# Fitting a minibinder to a DUF4145 domain

An isoleucine juts from a helix of the target, a DUF4145 domain-containing protein from Actinomycetes, on a nonpolar patch bordered by charged side chains.

The target sequence is: MPDEVVNLYNEAREVAGLSPRSAAALLRLALETLVNSLVESSQSLHQKIGVLVSRGLETQVQQAMDIVRVGGNNGVHPGQIELAEGGELLEAMFELLNLIVEQVIARPKRLASLYEALPAGAREAISRRDGAG

The 75-residue minibinder starts as: SRIDRELADAEGMLEAWIRDLNEKIAELQRLADASGSDEEREEYEYDRRTHERFRKNAVIMLRVVRREMRRRAAQ

That isoleucine is the target's Ile67, and two binder helices lie across the surface around it. Structures and effects on binding alike are a model's plausible guesses, computed rather than measured. Each trial makes one or more swaps in the best design so far, called the reference.

## The face of the second helix

What does T50V do, where the binder's Thr50 rests against the target's Gln103?

It comes out ahead in the prediction and becomes the reference. Val50 keeps the same partner, while binder Tyr46 shifts its packing from target Glu102 to Arg107. Valine has a methyl in place of threonine's hydroxyl, which may suit a partly covered spot.

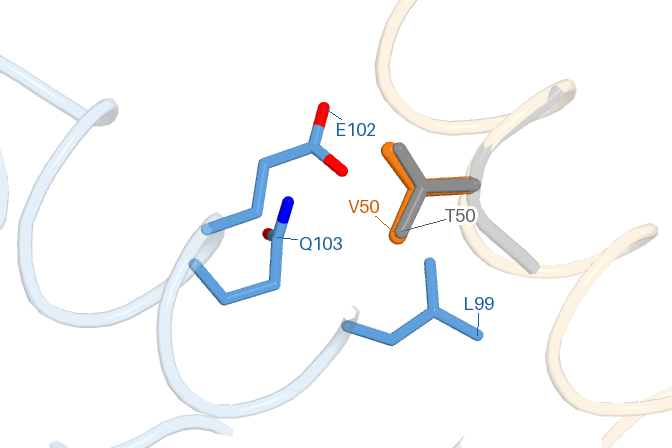
T50V beside target Leu99, Glu102 and Gln103, with the old side chain gray, the new one orange and the target's residues blue. Throughout, dashed lines are the polar contacts of just the one model drawn; only those that persist from model to model count as bonds in the text.

How does D47W fare, given that binder Asp47 forms a salt bridge with target Arg107?

The prediction puts it far behind. Trp47 lies against target Glu58, Gln103 and Arg107, but the bridge is gone, as is binder His51's hydrogen bond to Glu58. Bulk seems a poor substitute for charge pairing on this polar patch.

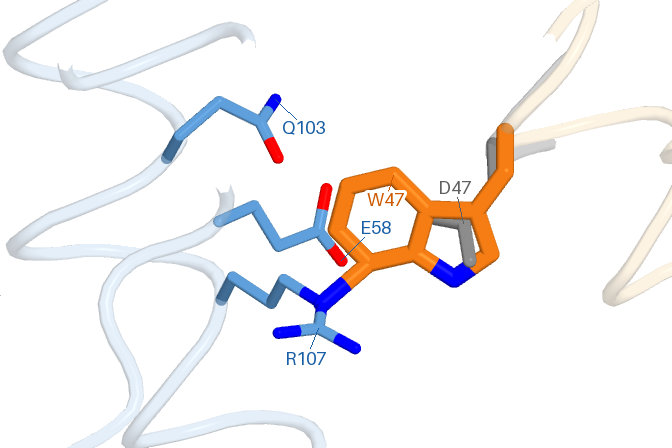
D47W with target Glu58, Gln103 and Arg107.

Binder Met61 nestles among target Ile67, Leu89 and Ala92, so what follows from M61W?

This design comes out far behind. Trp61 retains Ile67 and Leu89 and reaches target Ile81 and Met93, but leaves Ala92. Binder His51 loses its hydrogen bond to target Glu58, and binder Val64 parts from target Glu88. The rigid rings probably disturb how the helix sits.

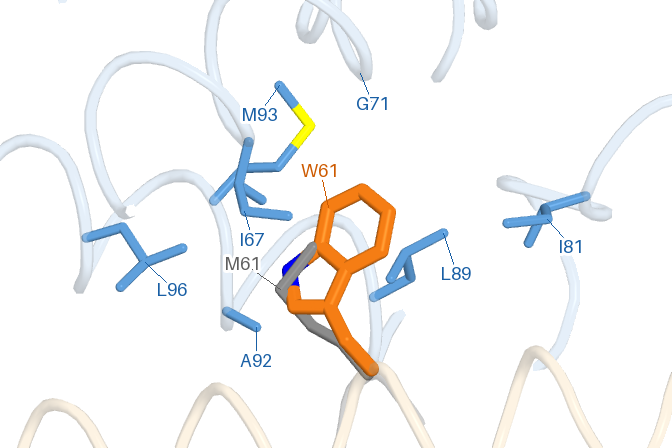
M61W amid target Ile67, Ile81, Leu89, Ala92 and Met93.

And V64W, a turn further along, where binder Val64 leans on target Glu88?

It falls behind in the prediction. Trp64 meets target Glu82 and Leu89 and hydrogen-bonds to the backbone of Glu85. These gains don't explain the setback, though so large a side chain may fit awkwardly on this acidic rim.

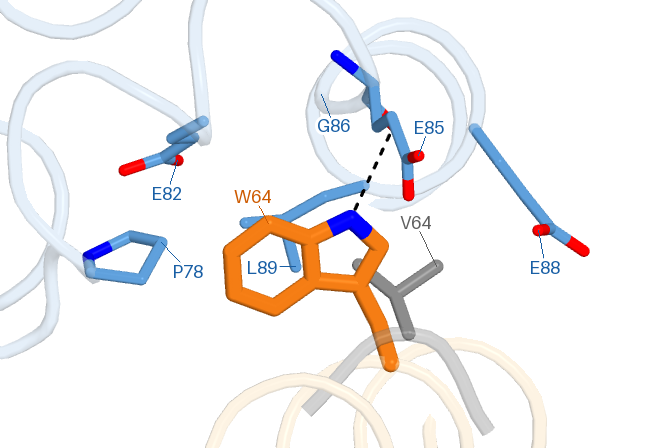
V64W near target Glu82, Glu85, Glu88 and Leu89.

## The first helix and the ends of the chain

What happens with L14V, when Leu14 on the binder's first helix only grazes target Ile67?

The design comes out behind. Val14 has no lasting contact with the target. Binder Trp17 now directs its hydrogen bond to the backbone of target Gln60, and binder Lys24 pairs with target Glu58. Valine is shorter and less comfortable in a helix than leucine, so it may support this stretch less well.

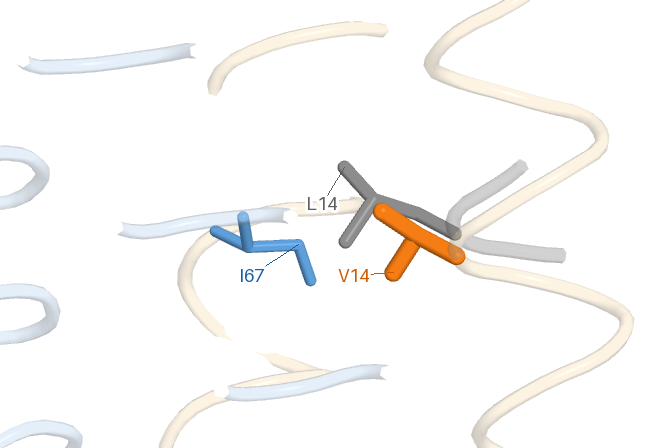
L14V opposite target Ile67.

Binder Glu6 brushes target Gly75 and Val76, so where does E6S land?

It lands behind the reference. Ser6 skims only Gly75, and binder Tyr46 and Val64 lose their packing against target Arg107 and Glu88, respectively. Such faint contacts at position 6 explain little; serine's weaker preference for helices might contribute.

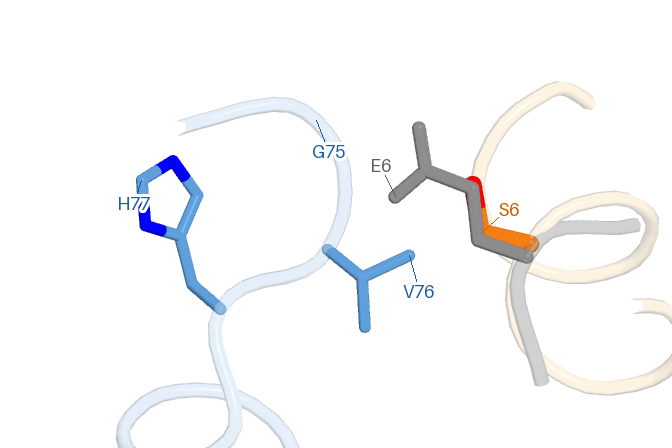
E6S alongside target Gly75, Val76 and His77.

What about I3E+E68I, where binder Ile3 touches target His77, and binder Glu68 presses on target Glu82 close to the equally negative Glu85?

The pair comes out about level in the prediction and is not kept. Glu3 rests on target Gln80 and Ile68 on target Ile81 and Glu85, while binder Ile60 leaves target Glu88. Relief from charge repulsion may be offset by lost packing, but neither swap is tested alone.

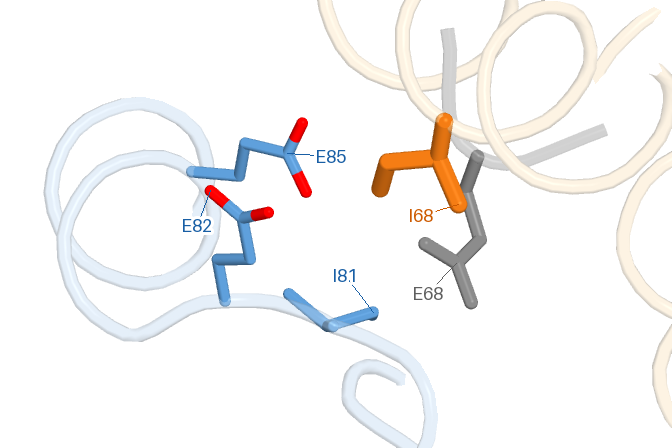
E68I with target Ile81, Glu82 and Glu85.

## The middle of the second helix

How does R53Y turn out, with binder Arg53 lying along target Leu99 and forming a salt bridge to Glu102?

It drops far behind in the prediction. Tyr53 still touches Leu99 but cannot supply the bridge. Arginine likely suits this spot because it offers both a nonpolar stem for the leucine and a positive tip for the acidic surroundings.

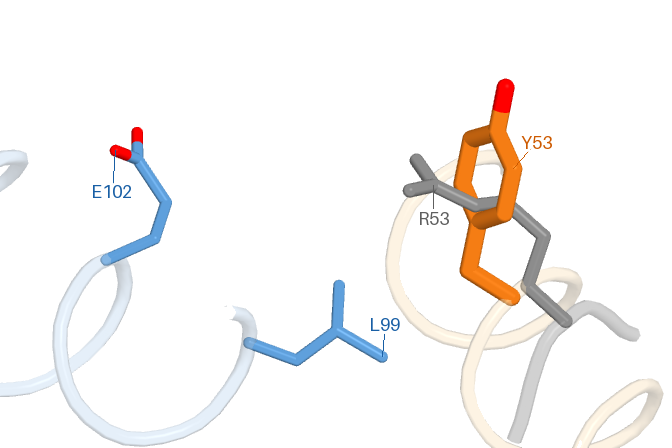
R53Y facing target Leu99 and Glu102.

What does M61L make of binder Met61's place among target Ile67, Leu89 and Ala92?

Leucine comes out far behind. Leu61 holds on to Ala92 alone. Since both a shorter, branched side chain and a bulky aromatic one fare badly, this pocket appears to need methionine's reach and flexibility as well as its nonpolar character.

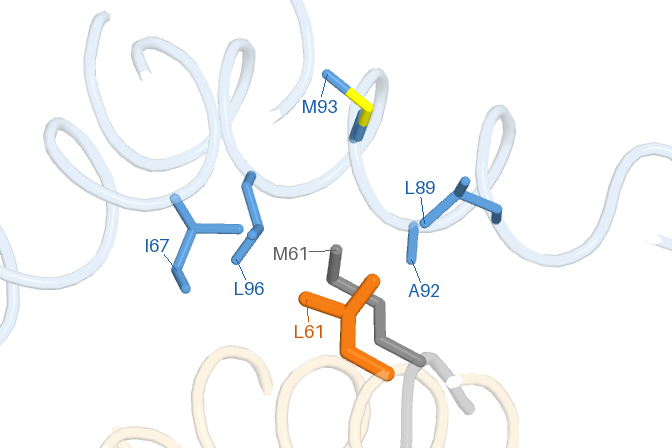
M61L among target Ile67, Leu89, Ala92, Met93 and Leu96.

Binder Asp47 pairs with target Arg107, and binder Asn57 sits on target Ala92 and Leu96, so what comes of D47E+N57A?

The prediction places it ahead, and both swaps join T50V in the reference. Glu47 bridges to target Arg107 and Arg110 and hydrogen-bonds to Gln103, although it nears the negative Glu102. Ala57 keeps asparagine's partners. Binder Met61 adds target Met93 and Leu96, while binder Arg53 loses its bridge to target Glu102. The longer acid may reach the arginines better, and alanine may suit both the helix and its nonpolar neighbours, but the credit cannot be divided.

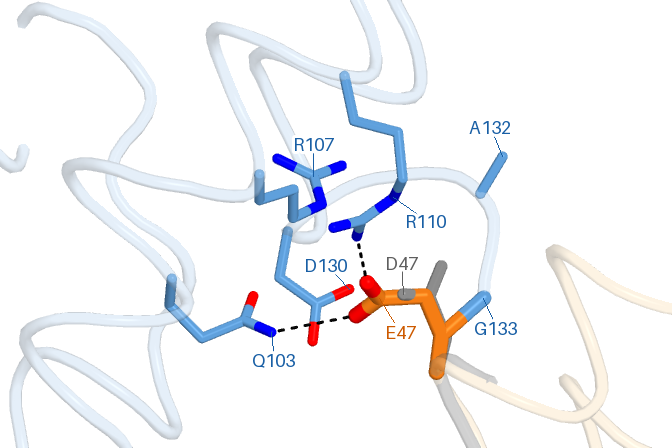
D47E near target Gln103, Arg107 and Arg110, with the old binder laid onto the new pose.

Where does E6D+E47K end up, when binder Glu6 now just grazes target His77 and binder Glu47 engages target Gln103, Arg107 and Arg110?

It comes out behind. Asp6 settles against target Gly75, while Lys47 gives up glutamate's partners and merely brushes target Glu58. Binder Glu43 also loses its bridge to target Arg110. A positive charge facing arginines is the likely trouble, though E6D may share the blame.

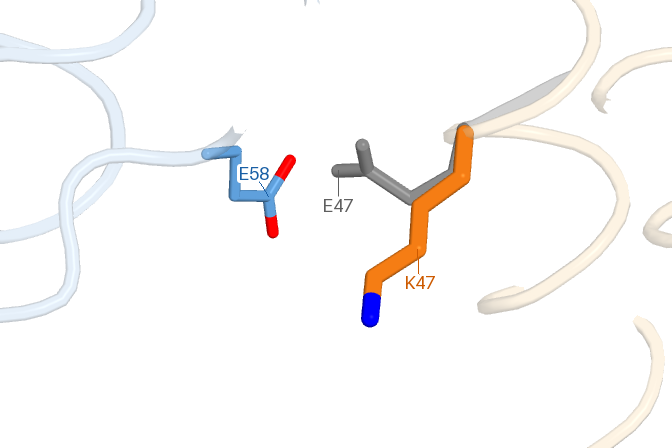
E47K and target Glu58, with the old binder overlaid on the new pose.

## The first helix and the target's charged flank

Binder Ala10 has no settled contact with the target, so what does A10M change?

The prediction is roughly a tie, and alanine stays. Met10 reaches target Val70, and binder Met13 and Leu14 pick up target Asp66 and Ile67, respectively. However, binder Glu47 loses its bridge to target Arg110, and binder Met61 withdraws from target Met93 and Leu96. Gains on one helix may cancel losses on the other.

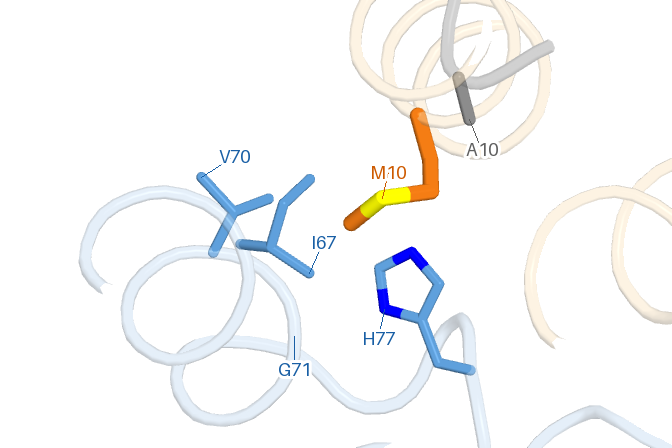
A10M beside target Ile67, Val70, Gly71 and His77.

What is the effect of W17E, where binder Trp17 spreads over target Gln60, Gln63, Ala64, Ile67 and Leu96?

The design comes out far behind. Glu17 touches only Gln63, and binder Leu21 slips off target Gln60. A charged side chain probably cannot stand in for the broad ring that covers this partly nonpolar surface.

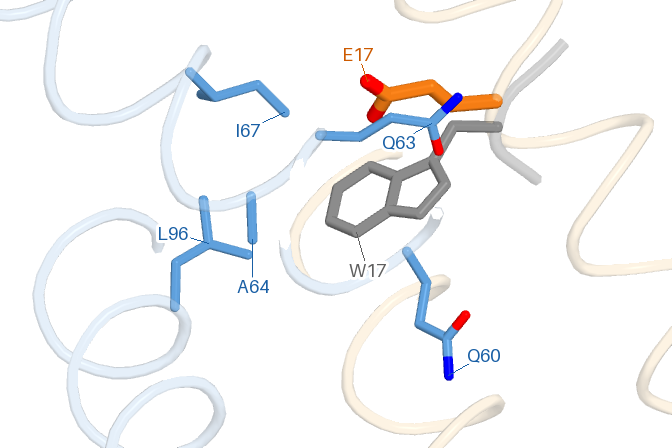
W17E against target Gln60, Gln63, Ala64, Ile67 and Leu96.

How does E47S compare, given binder Glu47's hydrogen bond to target Gln103 and its bridges to Arg107 and Arg110?

Serine finishes behind in the prediction. Ser47 scarcely reaches Arg107, although binder Glu43 now pairs with that arginine. Together with the tryptophan and lysine trials, this suggests that position 47 needs a negative charge of its own.

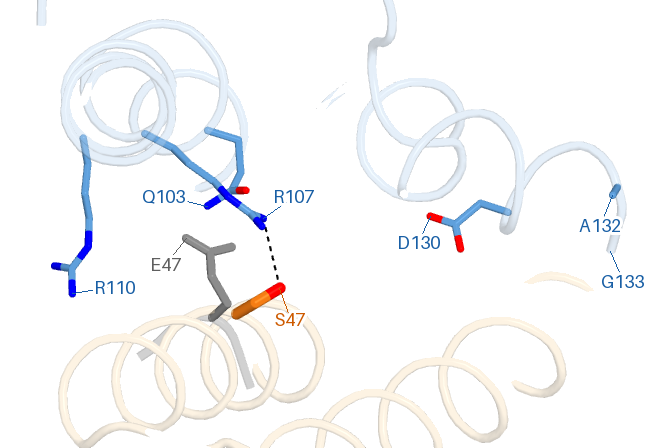
E47S with target Gln103, Arg107 and Arg110.

And L28Y, when binder Leu28 makes no regular contact with the target?

That swap comes out behind. Tyr28 only skims target Glu58, while binder His51 stops packing against that residue and binder Glu47 loses its hydrogen bond to target Gln103. The ring may unsettle these contacts while adding little itself.

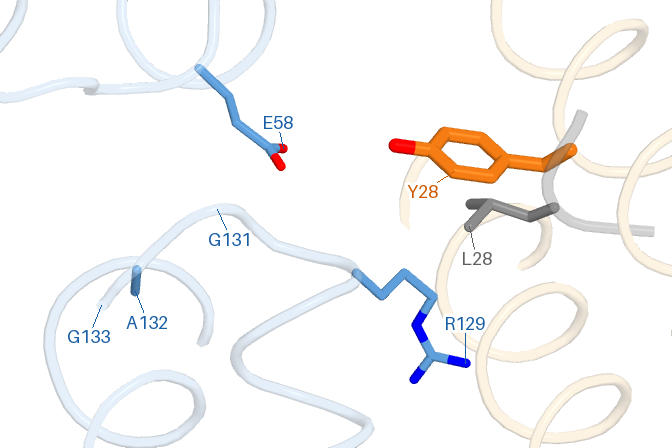
L28Y near target Glu58 and Arg129.

What does W17F bring to the spot where binder Trp17 covers target Gln60, Gln63, Ala64, Ile67 and Leu96?

It comes out ahead in the prediction and is kept. Phe17 retains all those partners except Leu96. Binder Met13 gains target Asp66, binder Leu14 gains target Ile67, and the backbone of binder Asp20 hydrogen-bonds to target Gln60, though binder Arg67 loses its bridge to target Glu88. The smaller ring may let the first helix settle closer while providing the nonpolar cover that glutamate lacks.

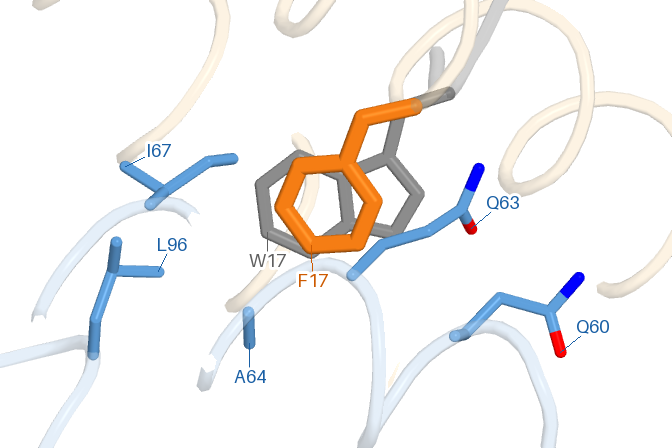
W17F over target Gln60, Gln63, Ala64, Ile67 and Leu96.

## The interface as a whole

The best design carries W17F+D47E+T50V+N57A. It comes out far ahead of the start in the prediction, and its interface is modelled with confidence.

Its sequence is: SRIDRELADAEGMLEAFIRDLNEKIAELQRLADASGSDEEREEYEYERRVHERFRKAAVIMLRVVRREMRRRAAQ

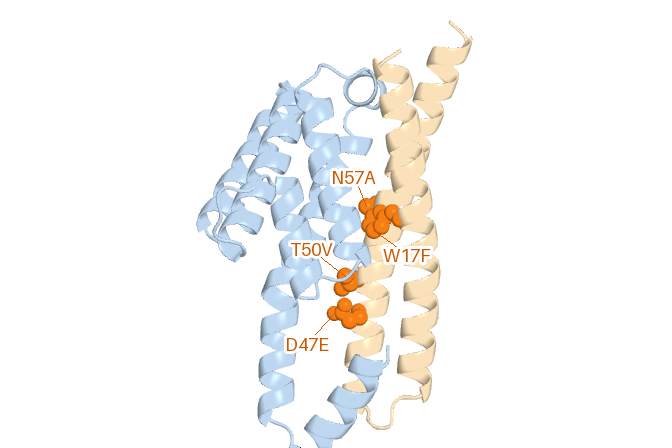
The final complex, with the target pale blue, the binder pale orange and side chains that differ from the start as orange spheres.

The predictions favor a closely fitted nonpolar centre. Binder position 17 does best with an aromatic ring over target Ala64 and Ile67, with phenylalanine preferred to tryptophan. Position 61 favors methionine, reaching target Ile67, Leu89, Ala92 and Leu96. Valine suits binder position 50, and alanine fits at 57, though it is never tested alone. Binder Phe54 also lies in this centre, but no trial probes it.

Around the centre, the predictions favor complementary charges. Binder position 47 calls for an acid facing target Arg107 and Arg110. Position 53 favors arginine, which lies along target Leu99 and can pair with Glu102 or, in the final design, Glu95.

For predicted binding, the changes to avoid in the binder are an acid at 17, tryptophan or leucine at 61, and loss of the matching charge at 47 or 53. Large rings at 28 and 64, valine at 14 and serine at 6 also set the design back. Extra contact is not enough on this target: the favored side chains match its local shape and charge.